Client: The target is the bacterial ribonuclease VapC: MVFVDTSALYALLDRDDAHHQEAAQAFVDLLRRRVRLHTHAYVVVESFALVQRRLGMEAARVLAHDLLGVVRVAPVDEGLHQAALTATLASGRRDVSLVDWTSFLFMRDRKIEKAFAYDAHFWEQGFKPVQENHG

My starting minibinder is: MSEEEKKEIKELFEDHFDAAKNAKSKNTARALLSLLQLFVKKAGGPEFAKEYSKAISELMEEVDKRR

Consultant: Every structure and binding outcome here comes from computation, not from experiment.

Client: Is this binder improved by E8D with L38S?

Consultant: It appears not; predicted binding worsens sharply, with no reliable pose. E8, in the binder's first helix, only grazes target Q21, while L38, in the second, rests against target E58 and A59. Losing that bulky side chain to a small, polar serine is the likelier problem, though neither mutation is tested alone.

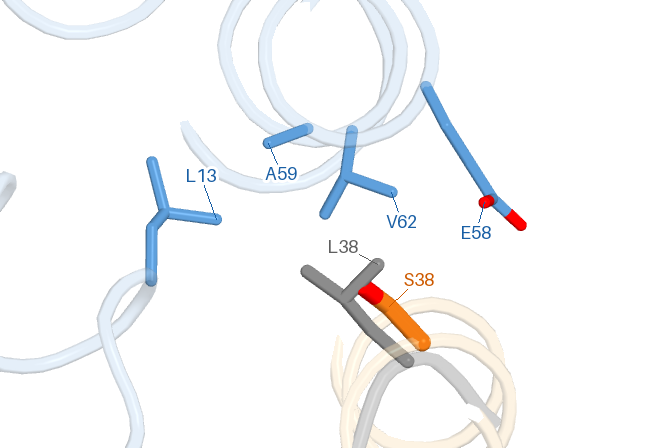
L38S overlaid on the starting pose near target E58, A59 and V62, with the old side chain gray, the new one orange and target residues blue. Throughout, dashed lines are the polar contacts of just the one model drawn; the text counts only contacts that most of the models share.

Client: I'm thinking about I9V, D15K and L35K. Worth it?

Consultant: Probably not; binding is predicted to fall steeply, and the pose becomes uncertain. Binder I9 hardly reaches target R15, but D15 forms a salt bridge with target R32, which lysine would repel. Binder L35 sits among target L12, F27 and L67, an oily patch ill suited to a charge. Either lysine could be responsible.

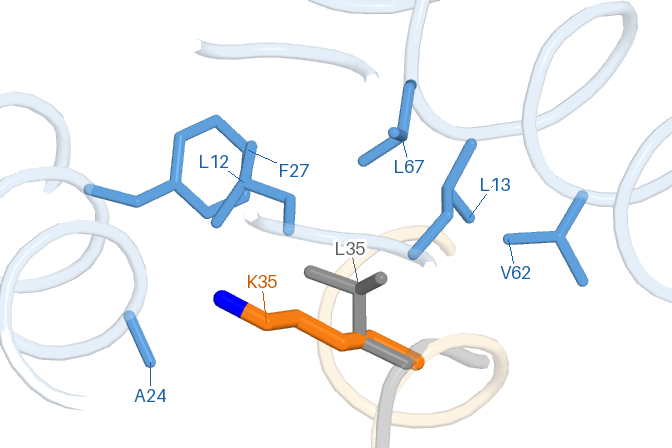
L35K placed on the starting pose, beside target L12, F27 and L67.

Client: Are L12V and D15E together likely to harm binding?

Consultant: Yes, the prediction is a loss, without a trustworthy pose. Binder L12 leans on target A24, which the shorter valine may not reach. Glutamate keeps the charge of D15 but lengthens it, perhaps disturbing the pairing with target R32.

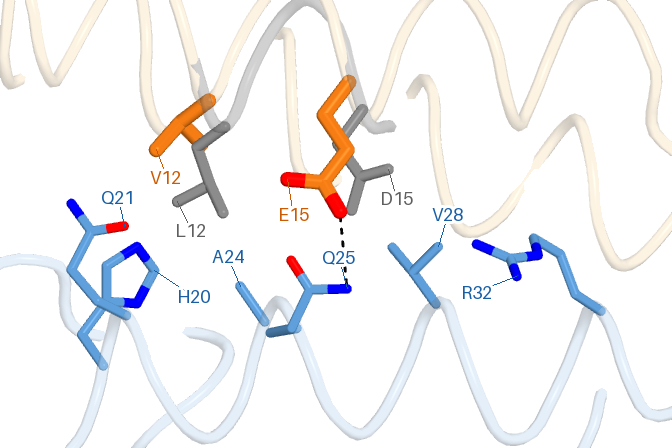
L12V and D15E, with target A24, V28 and R32.

Client: What is your verdict on E14D with K42Q: a help, a hindrance or neither?

Consultant: A predicted help, and this variant becomes the working design. Binder position 14 makes no lasting target contact either way. K42, late in the second helix, only brushes target L13 and L55, whereas Q42 hydrogen-bonds to the backbone of target L13 and R15 and lies against R15. A neutral amide plausibly suits that arginine's neighborhood better than lysine, though E14D may contribute too.

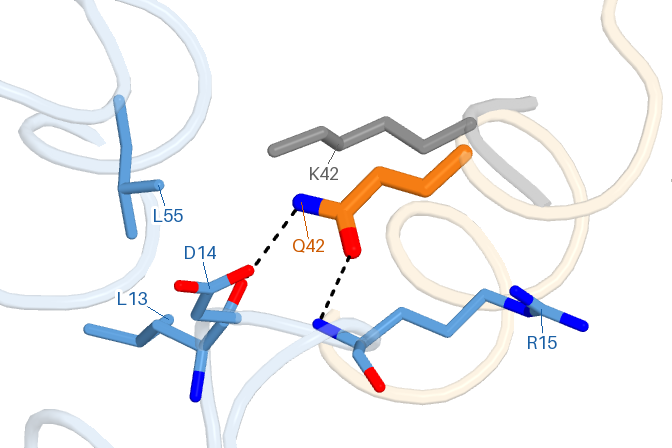
K42Q beside target L13, D14, R15 and L55.

Client: Is the working design improved by H16K, A31V and Q42E?

Consultant: It appears not; predicted binding is much worse, with no dependable pose. Binder H16 covers target A24 and V28, nonpolar partners for an incoming lysine. Binder A31 fits against target F27 and V70, where valine may be too wide. Glutamate at 42 also lacks the amide that can donate hydrogen bonds to the target backbone. The blame can't be divided.

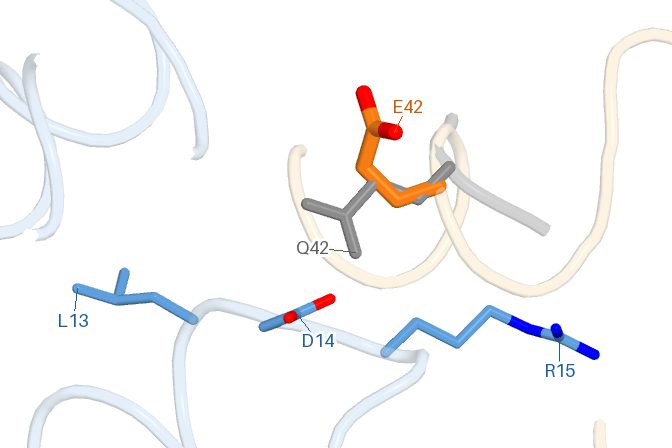
Q42E superimposed on the working design's pose, near target L13, D14 and R15.

Client: Would R30V with L32R be worth making?

Consultant: Probably not; a large drop in binding is predicted, and no convincing pose emerges. Binder R30 is only marginally in touch with target D66, but L32 nestles against target F27, V28 and L31. I suspect the cost lies in pushing a charged arginine into that hydrophobic surface.

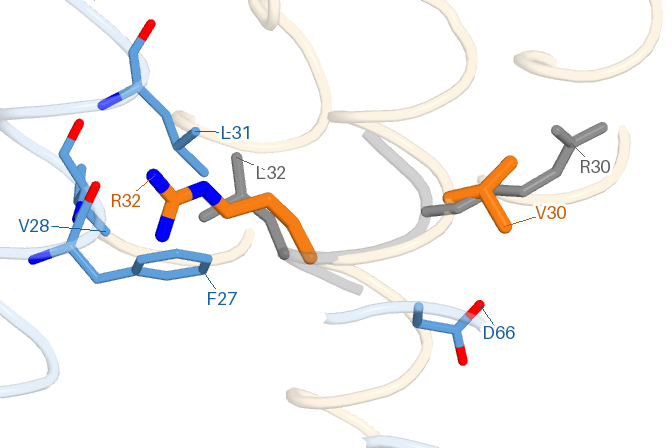
R30V and L32R mapped onto the working design's pose, with target F27, V28, L31 and D66.

Client: Is L35I likely to be harmful?

Consultant: Yes, it is expected to weaken binding. Isoleucine still meets target F27 and L67 but loses leucine's contact with target L12. The two are equally large and similarly hydrophobic, so shape seems to matter: isoleucine branches nearer the backbone and apparently fills this site less well.

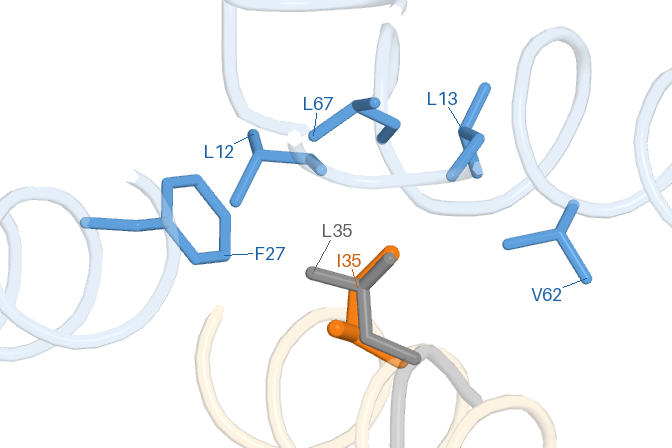
L35I among target L12, F27 and L67.

Client: And F39Y: help, hindrance or neither?

Consultant: A help, by the prediction, so it joins the working design. Binder F39 lies against target R15 and H20. Tyrosine keeps the ring on H20 and adds a hydrogen bond to the backbone of target L12, presumably through its hydroxyl. That may explain the gain, which comes even though binder Q42 loses its hydrogen bonds to the target backbone.

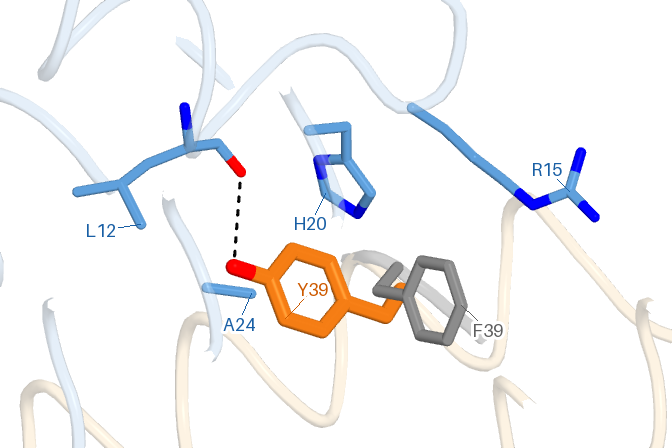
F39Y with target L12, R15 and H20.

Client: Do K24L and T28I improve the binder?

Consultant: It appears not; modelled binding worsens. K24, in the binder's loop between the first two helices, lies against target R34 despite their like charges. Leucine keeps the contact and removes the repulsion, while position 28 touches target L31 as either threonine or isoleucine. Both look reasonable, but elsewhere binder L12 slips off target A24.

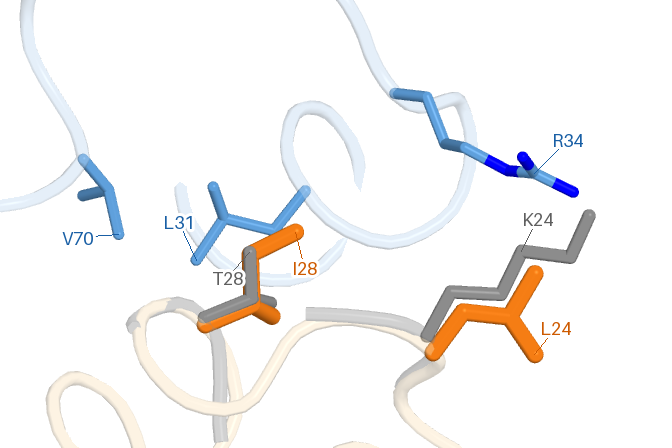
K24L and T28I near target L31, R34 and V70.

Client: What about K24L alone? Worth it?

Consultant: Probably not; binding is again predicted to fall, so T28I isn't needed for a loss. Leucine still touches target R34, and binder L12 again leaves target A24. The local contacts don't explain this; perhaps the loop mutation shifts how the first helix sits.

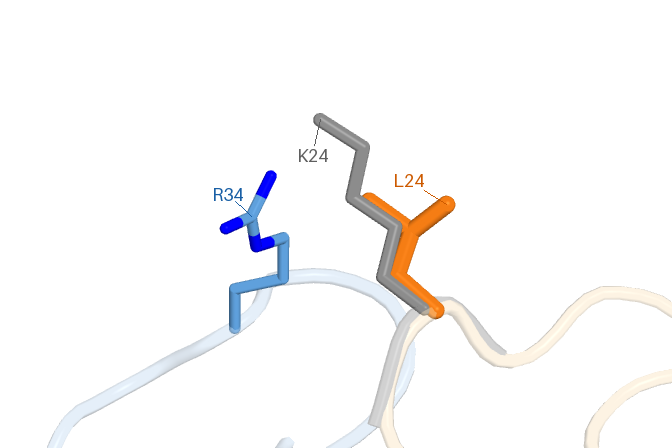
K24L next to target R34.

Client: Are K24Y, L38D and Y39G likely to hurt binding?

Consultant: Yes, severely, in the prediction, and no pose is credible. Aspartate at binder position 38 would put a negative charge beside target E58. Glycine at 39 removes the ring on target H20 and the hydrogen bond to target L12, and tends to loosen a helix. The effect of tyrosine near target R34 can't be separated from these.

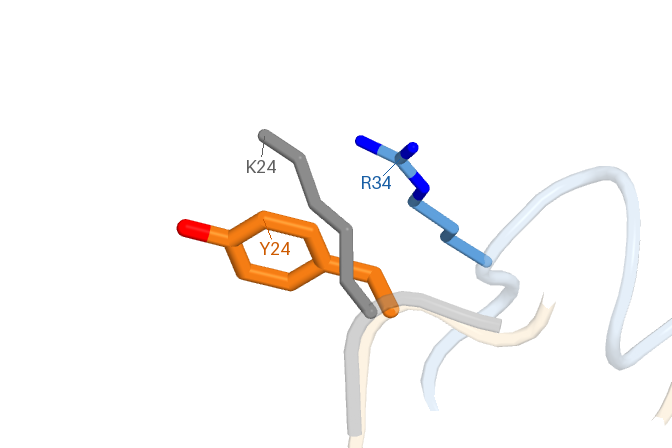
K24Y set on the working design's pose, beside target R34.

Client: How would you judge D15E, T28I and Q42S?

Consultant: A predicted hindrance. Binder E15 keeps the salt bridge to target R32, trading a backbone hydrogen bond with R32 for a hydrogen bond to target Q25. I28 stays on target L31, and S42, like Q42 in the working design, only skims target R15. Binder L38 even gains contact with target V62, so the contacts offer no clear cause.

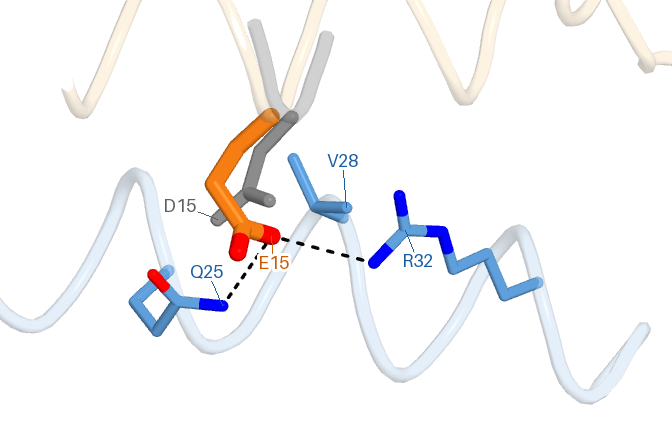
D15E with target Q25, V28 and R32.

Client: Is the binder improved by A31R?

Consultant: It appears not; predicted binding collapses, leaving no reliable pose. In the working design, the methyl group of A31 sits directly against target V70. A long, charged arginine probably has no room there. This single mutation also makes crowding a more plausible factor in the variant containing A31V.

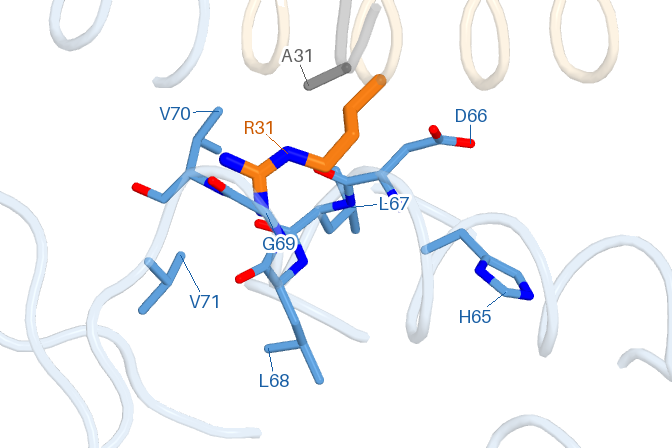
A31R overlaid on the working design's pose, near target D66, L67, G69 and V70.

Client: I'm considering I9V, L12V and D15E together. Worth it?

Consultant: Probably, yes. A gain in binding is predicted, and all three enter the working design. Binder position 9 still only grazes target R15, V12 leaves target A24, and E15 barely reaches target Q25 and R32. Binder D18 and A19 also let go of R32, and binder L32 of target V28. In exchange, binder E8 hydrogen-bonds to target Q21, Y39 settles against target R15, and Q42 regains its hydrogen bond to the backbone of target L13.

The binder may be reseating itself. L12V with D15E was predicted to hurt the starting design, so the difference could come from I9V, the mutations adopted since, or both.

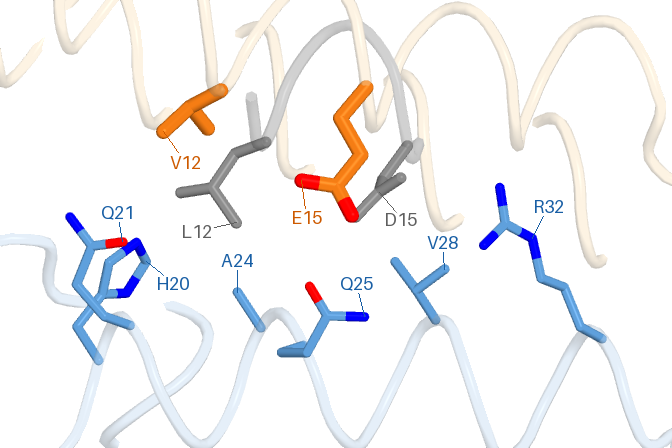
L12V and D15E near target Q21, A24, Q25 and R32.

Client: Are V9Q, H16V and K41N likely to be harmful?

Consultant: Yes, weaker binding is expected. Binder Q9 only brushes target Q21. V16 keeps target V28 but loses A24, and N41 replaces a salt bridge to target E58 with a neutral hydrogen bond and packing. Binder E15 recovers the salt bridge to target R32, but the bonds from E8 to target Q21 and Q42 to target R15 disappear, as does binder A31's contact with target F27. Those losses seem to outweigh the recovery.

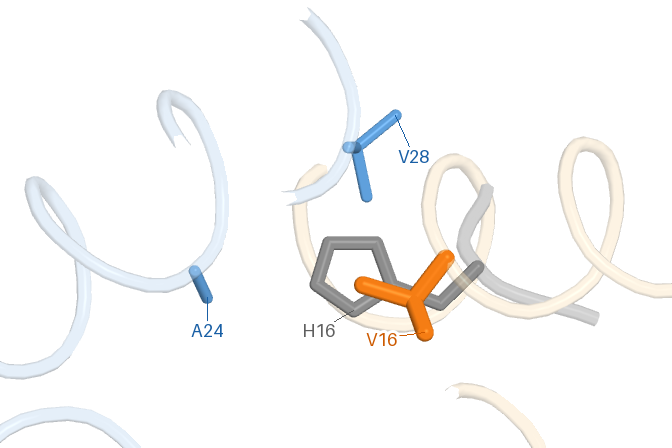
H16V against target A24 and V28.

Client: Your verdict on K24I, N27K and A43P?

Consultant: A hindrance, as modelled. Binder I24 stays against target R34, but K27 loses asparagine's hydrogen bond to the backbone of target G69. P43 exchanges packing on target R15 for a backbone hydrogen bond, though proline may strain the helix end. Binder V12 gains contacts around target A24, while E8 loses target Q21 and Y39 loses target R15. No single mutation can be blamed.

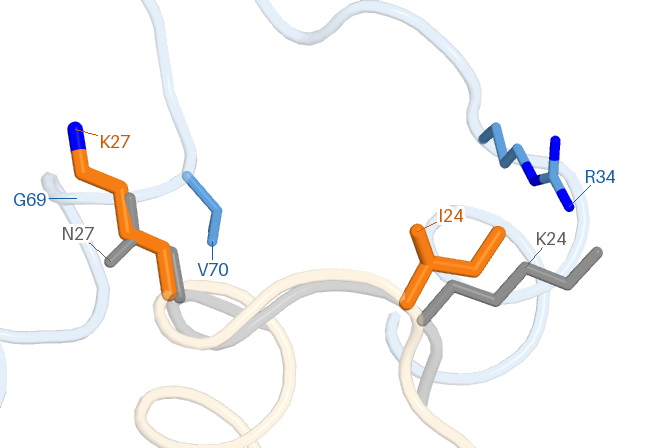
K24I and N27K with target R34, G69 and V70.

Client: Is the binder improved by L38E with Y39S?

Consultant: It appears not; predicted binding drops heavily, and the pose is unresolved. Glutamate would bring a like charge to target E58, where binder L38 packs, and serine cannot cover target R15 and H20 as Y39 does. Both probably erode the second helix's grip.

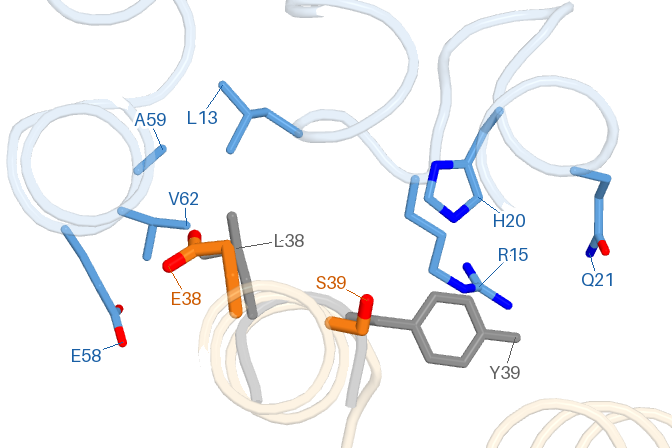
L38E and Y39S placed on the working design's pose, near target R15, H20, E58 and A59.

Client: Which design comes out best overall?

Consultant: The working design, carrying I9V, L12V, E14D, D15E, F39Y and K42Q. It is predicted to bind far better than the start, with a confidently modelled interface: MSEEEKKEVKEVFDEHFDAAKNAKSKNTARALLSLLQLYVKQAGGPEFAKEYSKAISELMEEVDKRR

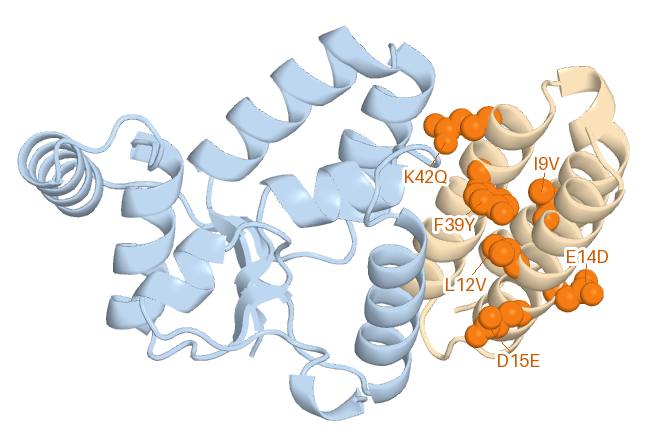
The final complex, with the target pale blue, the binder pale orange and side chains that differ from the start as orange spheres.

Client: So what does this target want from a binder?

Consultant: The predictions favor a hydrophobic face on the binder's second helix: a small alanine at 31 against target F27 and V70, leucine at 32 on target F27 and L31, leucine at 35 reaching target L12, L13, F27 and L67, and leucine at 38 against target E58 and A59. Tyrosine is preferred to phenylalanine at 39, lying on target R15 and H20, although its hydrogen bond to target L12 doesn't persist in the final model.

Polar side chains line that face: binder N27 bonds to the backbone of target G69, S34 to target D66, K41 to target E58, and Q42 to the backbone of target L13 and R15. From the first helix, H16 covers target A24 and V28, and E8 bonds to target Q21. Salt bridges to target R32 appear dispensable. Several of these preferences rest on grouped mutations, and S34 is never varied.

The predictions argue against charges at binder positions 31, 32, 35 and 38, bulk at 31, isoleucine at 35, losing the ring at 39, and a hydrophobic replacement for K24, despite the like charge beside it on target R34.